# Fitting a minibinder to a Haloferax pyridoxamine 5'-phosphate oxidase family protein

A tryptophan in a target loop was the landmark of this site, with all three helices of a 64-residue minibinder converging on it. The target was a pyridoxamine 5'-phosphate oxidase family protein from Haloferax, possibly a single domain. No binder was made or assayed; all structures and binding effects were computed.

Target sequence: MNTHRTGQEIPSEVEELLTGELVVAHLATCADGRPHSAPLWYRYEDGVVEILTTGVKLANIQKNPHVSISMEQDHDGIPEWMVTIRGTATLVEDEDEIREANTRINRKYGVDDDAWSENVLVRIDVGSVAYRTY

Starting binder: SKREERKAVLEKILKKLEAASDSEAIEDVLSEEERDFVKKYVGGYDNIKDLRKQVQILLADMEN

This is the structural model for those sequences.
Amino acid sequence: MNTHRTGQEIPSEVEELLTGELVVAHLATCADGRPHSAPLWYRYEDGVVEILTTGVKLANIQKNPHVSISMEQDHDGIPEWMVTIRGTATLVEDEDEIREANTRINRKYGVDDDAWSENVLVRIDVGSVAYRTY
Amino acid sequence: SKREERKAVLEKILKKLEAASDSEAIEDVLSEEERDFVKKYVGGYDNIKDLRKQVQILLADMEN
């Protein structure tokens, strides 16, 4: 049964989707009226989406912290679920928090603990969520 | 830089994966050194199709 909902809190059923089978996320950022989107790894916990990023994504966030991030699962183009989160991004400066988050994300995606250690940690506090299950 | 070197390695690996059929064994397509790199930075994939997709995603992330 298809379910489409929107809200300001992430329901437990959506938290299970975000923490279940591995998918990548697509992050939308915008600075100076110029939108940008790109894929990346993510980790969700308790109303926060963590990402490790550089480049245009990071530069845009530093100018405009309002972001959207989406995740979806399908099998051969047949959709199973989709989630879109709007939120506010904050850069994390603490080196221990960055290292711990990098390790958690690397373990989630099955790479060495110290891989990609040059990336910047950004935490997105969830403001609103829209989701659909099929 | 180390990041640019990793990008170049990923681009080389992607070209090999794009030329390979989905049914080939990864060890027949990639060298031992390339497989060690994949394990460290890309993940433990057991087929060409999934590995190719993940390398494409990582390169798109790095370029954007």
């Amino acid at each position: 049964m298809n379910t489409h909902r929107t809200g300001q809190e992430i329901p437990s059923e959506v938290e299970e989707l975000l923490t279940g089978e591995l998918v990548v996320a697509h992050l939308a950022t915008c600075a100076d009226g110029r939108p940008h989107s790109a894929p990346l790894w993510y980790r969700y916990e308790d109303g926060v989406v963590e990402i490790l990023t550089t480049g245009v994504k990071l530069a845009n966030i530093q100018k405009n912290p309002h972001v959207s991030i989406s995740m979806e699962q399908d099998h051969d183009g047949i959709p199973e679920w989709m989630v879109t989160i709007r939120g506010t991004a904050t850069l994390v400066e603490d080196e221990d928090e960055i290292r711990e988050a990098n390790t958690r994300i690397n373990r989630k995606y099955g790479v060495d603990d110290d891989a990609w250690s040059e990336n910047v940690l950004v935490r997105i506090d969830v403001g609103s969520v829209a989701y659909r299950t099929y | 830089s180390k990041r640019e070197e990793r990008k170049a390695v990923l681009e080389k690996i992607l070209k090999k994966l794009e030329a390979a059929s989905d049914s080939e064994a990864i060890e027949d397509v990639l060298s031992e050194e390339e497989r060690d790199f994949v394990k460290k930075y890309v993940g433990g994939y057991d087929n060409i199709k999934d590995l190719r997709k993940q390398v494409q995603i990582l390169l798109a992330d790095m370029e954007n």

The binder's R6, L10, Y41, L58 and M62 surrounded that tryptophan, W116. Binder helices 1 and 2 also met the acidic loop around it, while helix 3 lay across the target's V24, P39 and W41. Each candidate was made from the working design, the best so far, and compared with it. All replacements were in the binder.

## 1. I57L+N64S

With I57L+N64S in place, predicted binding stayed about level. Leucine covered the target's V24 and P39 just as isoleucine had. The shorter S64 still touched target H36 but lost packing on A38 and the backbone hydrogen bond to V56, and binder D61 left target L40. The starting binder remained the working design.

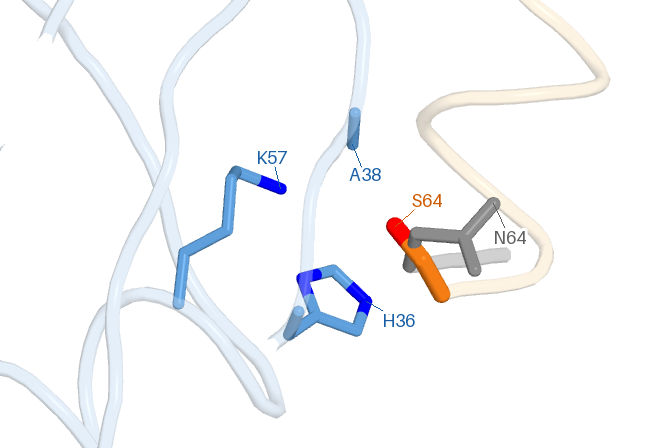
N64S beside target H36, A38 and K57, with the old side chain gray, the new one orange and target residues blue. In every panel, a dashed line is a polar contact in that particular model; the discussion ignores those that don't recur across predictions.

## 2. R3K+L10M+K39W

Bearing R3K+L10M+K39W, the binder was predicted to bind far less strongly. R3 had formed a salt bridge with target E118 and a hydrogen bond with N119, L10 had leaned on W116, and binder K39 had only grazed the loop. Lysine kept the charge but not arginine's broad hydrogen-bonding head. No reliable complex emerged, so the new contacts were unknown.

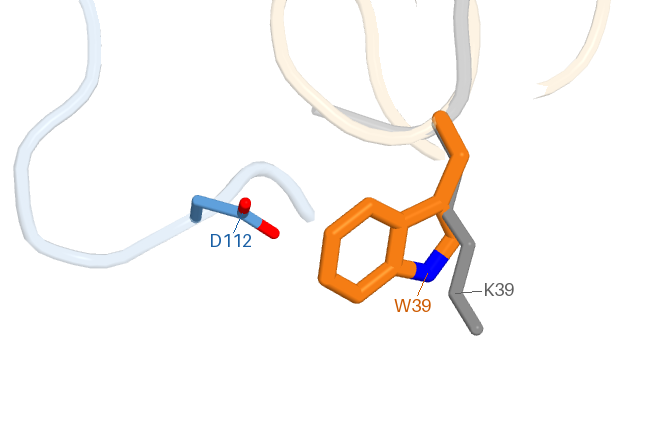
K39W near target D112, overlaid on the working design's pose.

## 3. R6H+Q54L+N64L

Versus the working design, R6H+Q54L+N64L was predicted to be a much weaker binder, with no settled placement. R6 had both packed on target W116 and paired with E118, a double role that the shorter, mostly neutral histidine probably could not fill. Binder Q54 had scarcely touched the target, while N64 had rested on its H36 and A38.

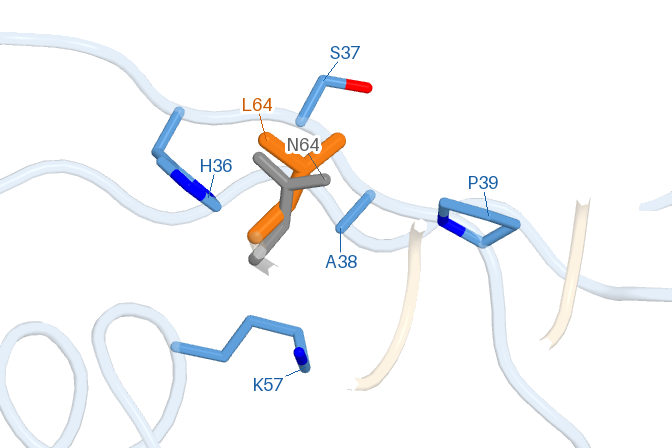
N64L among target H36, S37, A38, P39 and K57.

## 4. K40N+Y41F+N64S

Following K40N+Y41F+N64S, the modelled complex was far less stable and its geometry uncertain. Binder K40 had held target D112 backbone to backbone and formed a salt bridge with D114. Binder Y41 had packed on A115 and W116, with a backbone hydrogen bond to the latter. Since candidate 1 tolerated N64S, suspicion fell on the lost charge or hydroxyl.

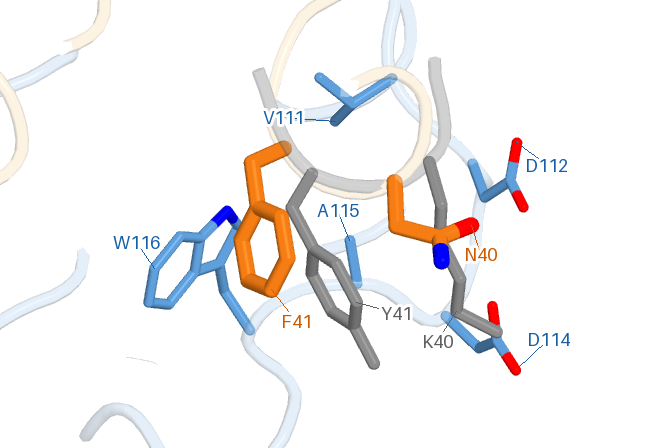
K40N and Y41F overlaid on the working design's pose, beside target V111, D112, D114, A115 and W116.

## 5. R6Y+K39Y+Y41G

Binding was computed for R6Y+K39Y+Y41G, which hurt it badly and left no dependable pose. Glycine removed the ring that had covered target A115 and W116 and may have loosened helix 2. Tyrosine at binder position 6 could not supply a salt bridge to target E118.

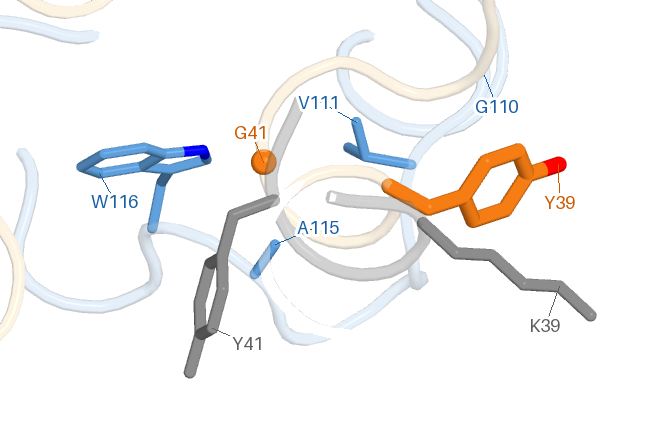
Y41G and K39Y near target G110, V111, A115 and W116, superimposed on the working design's pose.

## 6. R3A+R6L+K39P

With R3A+R6L+K39P in place, predicted binding fell sharply, and the binder could not be placed reliably. Both arginines that had paired with target E118 were gone. Proline, which cannot donate a backbone hydrogen bond, may also have distorted helix 2.

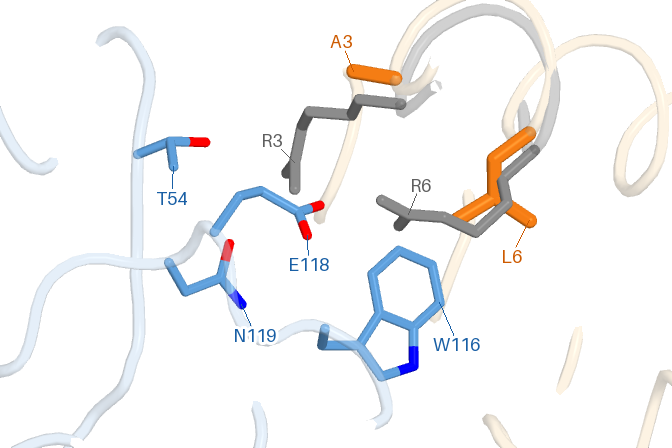
R3A and R6L overlaid on the working design's pose, facing target T54, W116, E118 and N119.

## 7. R3N+L10Y+K40H

Bearing R3N+L10Y+K40H, the binder was expected to bind much less strongly. The replacements removed positive charges facing target E118 and D114 and put a larger ring where leucine had met W116. Without a trustworthy structure, crowding could not be distinguished from lost charge.

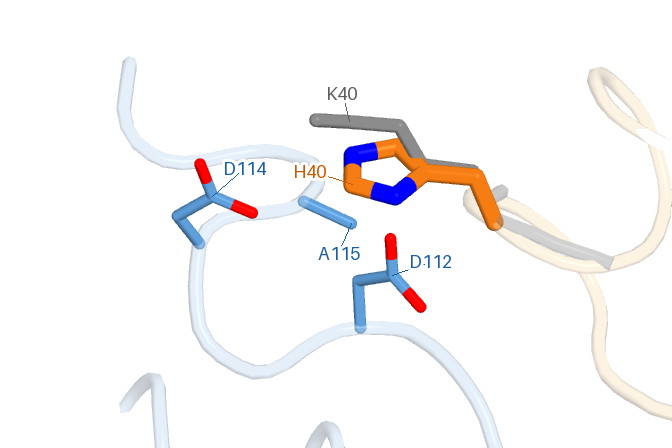
K40H near target D112, D114 and A115, laid onto the working design's pose.

## 8. R6L+V42F+D61E

Versus the working design, R6L+V42F+D61E was a far weaker binder in the prediction, with an unresolved binding mode. Binder D61 had packed on target L40 and held K57 through a salt bridge and a backbone hydrogen bond, an arrangement the longer glutamate might overshoot. L6 also lacked the charge for target E118, and F42 added bulk where valine had just brushed target W41, Y109 and V111.

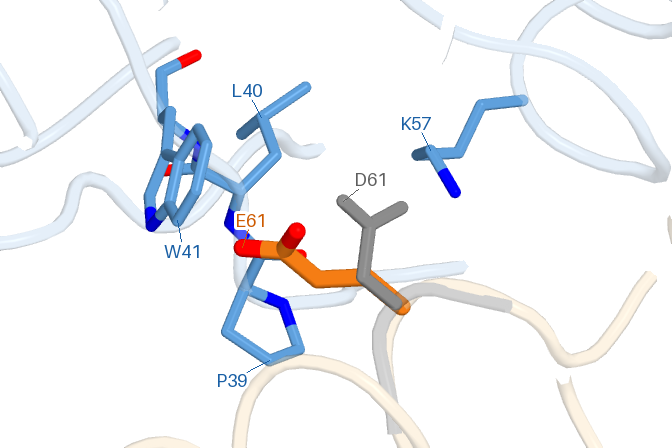
D61E beside target P39, L40, W41 and K57, in the working design's pose.

## 9. R3A+R6G+K40R

Following R3A+R6G+K40R, the predicted complex was much less stable and poorly defined. Arginine preserved the charge facing target D114, but helix 1 lost the side chains that had reached E118, along with R6's cover on W116.

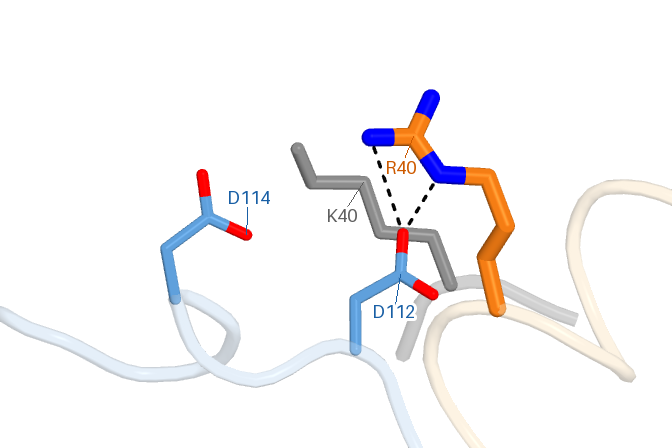
K40R beside target D112 and D114.

## 10. R6E+K40D+A60M

Binding was modelled for R6E+K40D+A60M, which weakened it greatly and gave no convincing complex. Two charge reversals set acids opposite the target's E118, D112 and D114, making repulsion a likely cause. The effect of enlarging A60, which had touched target P39, could not be separated.

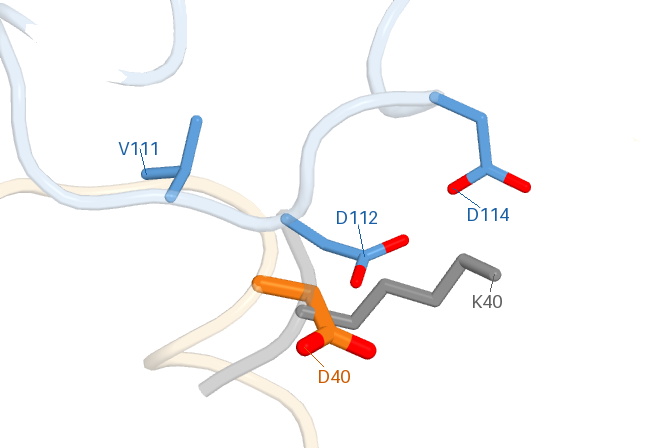
K40D beside target V111, D112 and D114.

## 11. L10A+I57T+L58I

With L10A+I57T+L58I in place, predicted binding fell. Alanine no longer reached target W116. Binder T57 still met target V24 and P39, and I58 still met W41 and W116. A smaller, more polar covering of these hydrophobic residues plausibly contributed.

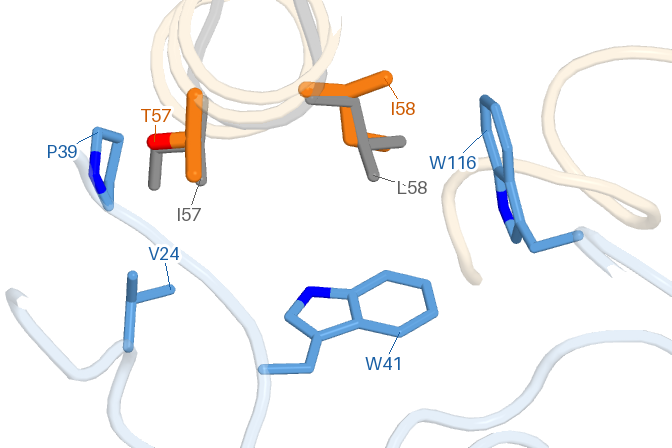
I57T and L58I against target V24, P39, W41 and W116.

## 12. A60F+N64S

Bearing A60F+N64S, the binder was predicted to bind far less strongly. Phenylalanine packed on target P39 as alanine had. S64 traded asparagine's contacts for a backbone hydrogen bond to target H36, and D61 again left target L40. Candidate 1 had absorbed similar losses, so the bulky ring was the likelier problem.

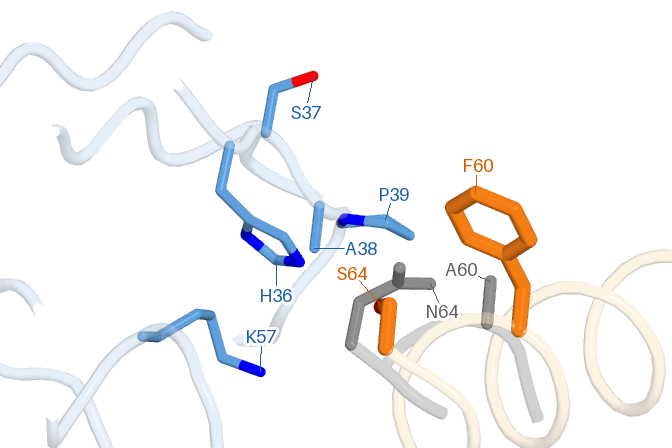
N64S and A60F near target H36, S37, A38, P39 and K57.

## 13. A60E+M62I

Versus the working design, A60E+M62I was predicted to be the stronger binder. E60 still packed on target P39 and I62 on W116, while binder K40 lost its salt bridge to D114. These contacts did not explain the gain, though the more rigid isoleucine may have sat better against the tryptophan. This candidate became the working design.

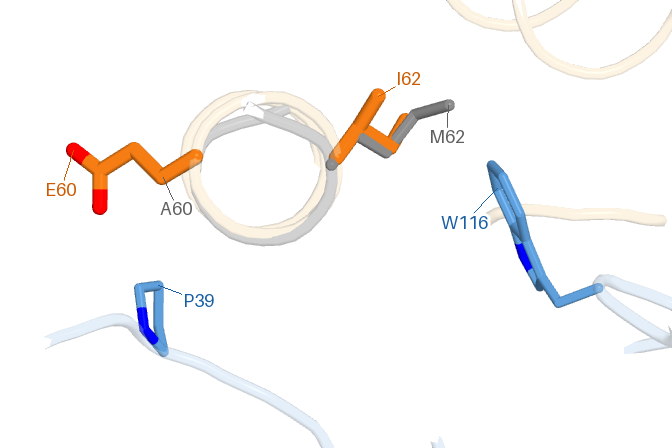
A60E and M62I against target P39 and W116.

## 14. K39M+G43A

Following K39M+G43A, the computed complex was far less stable, with no clear pose. Both original residues had only skimmed the target around G110 and V111, so lost contacts explained little. The binder's loop may have needed glycine's backbone freedom, or the lysine's charge may have helped near target D112.

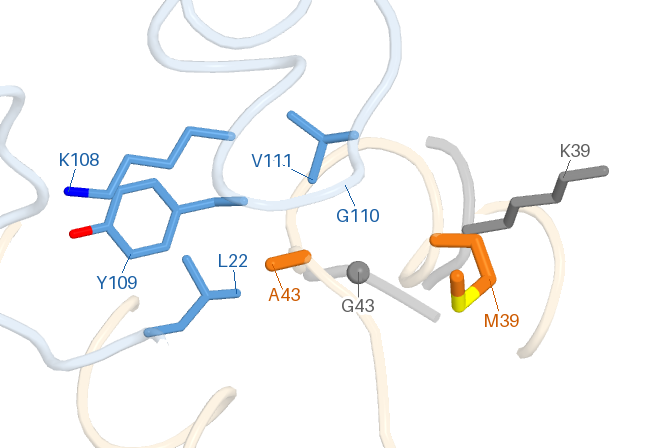
G43A and K39M overlaid on the working design's pose, near target L22, K108, Y109, G110 and V111.

## 15. R3Q+E24D+Q54M

Binding was computed for R3Q+E24D+Q54M, which helped it. M54 packed on target W41, which glutamine had only grazed, and a flexible hydrophobic chain generally suits an indole ring. Q3 gave up arginine's bonds to target T54, E118 and N119, and binder position 24 stayed off the interface. Binder L58 gained packing on W116 as L10 lost it, and N64 added a hydrogen bond to target H36. Methionine was a plausible but unisolated contributor. All three replacements entered the working design.

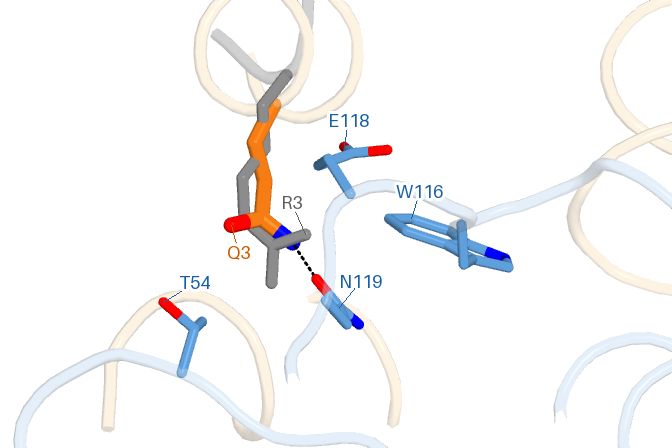
R3Q near target T54, W116, E118 and N119.

## 16. Y41D+E60K

With Y41D+E60K in place, predicted binding dropped steeply and the pose became unreliable. Aspartate replaced the ring on target A115 and W116 with a small acid beside an already acidic loop. The charge next to target P39 was reversed at the same time.

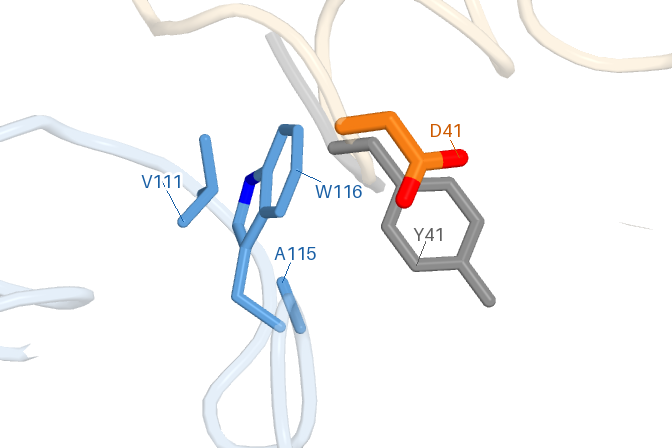
Y41D beside target V111, A115 and W116.

## 17. Q3R+R6K

Bearing Q3R+R6K, the binder was predicted to bind with about unchanged strength. K6 kept the packing on target W116 and the salt bridge to E118, and added a hydrogen bond to the A115 backbone. R3 packed on target T54 and E118 and hydrogen-bonded to N119 and the E118 backbone, while N64 lost its hydrogen bond to H36. The extra contacts brought no clear benefit, and the working design stood.

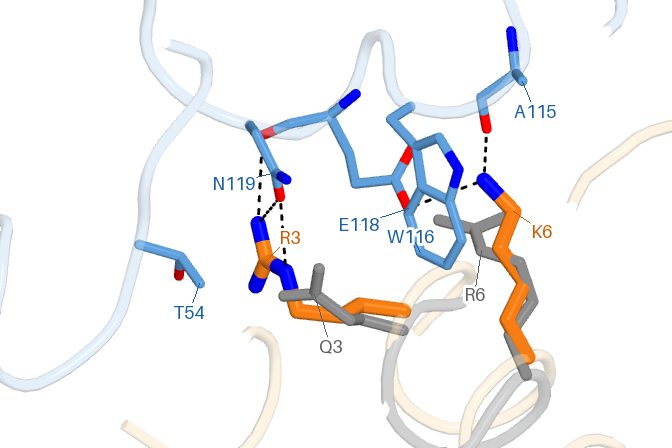
Q3R and R6K near target T54, A115, W116, E118 and N119.

## 18. R6Q+K39A+D61E

Versus the working design, R6Q+K39A+D61E was predicted to be much the weaker binder and lacked a credible placement. Glutamine could not form R6's salt bridge to target E118, alanine removed a charge near D112, and glutamate lengthened the side chain paired with target K57. D61E was never tried with R6 intact, so its own cost stayed unknown.

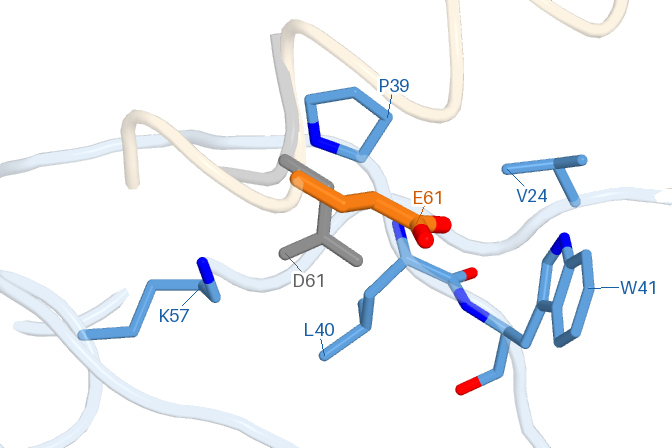
D61E superimposed on the working design's pose, near target V24, P39, L40, W41 and K57.

## The resulting design

Candidate 15 was the best overall, carrying R3Q+E24D+Q54M+A60E+M62I. It was predicted to bind far better than the starting binder, with a confidently modelled interface.

Final binder: SKQEERKAVLEKILKKLEAASDSDAIEDVLSEEERDFVKKYVGGYDNIKDLRKMVQILLEDIEN

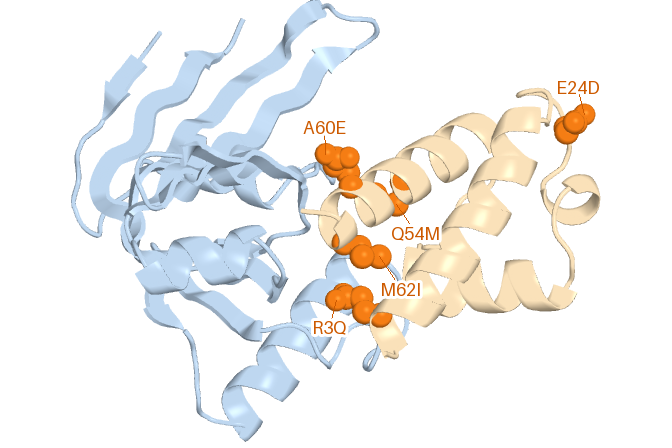
The final complex, with the target pale blue, the binder pale orange and side chains that differ from the start as orange spheres.

## What this target wants

The predictions favored hydrophobic cover for both target tryptophans: binder Y41, L58 and I62 on W116, and M54 and L58 on W41. Isoleucine or leucine suited binder position 57, over the target's V24 and P39, and glutamate was accommodated at 60.

They also favored a long, positive side chain at binder position 6, spanning target W116 and E118, whereas arginine at 3 was dispensable. Binder K40 held target D112, D61 held target K57, and N64 met target H36 and the V56 and K57 backbone, although serine was tolerated there in one combination.

Candidates fared poorly in the predictions when they neutralized binder position 6, put acids opposite the acidic loop, altered binder residues 39 to 43, lengthened D61 or placed an aromatic ring at 60. Each of these came with other replacements, so they marked risks rather than isolated causes.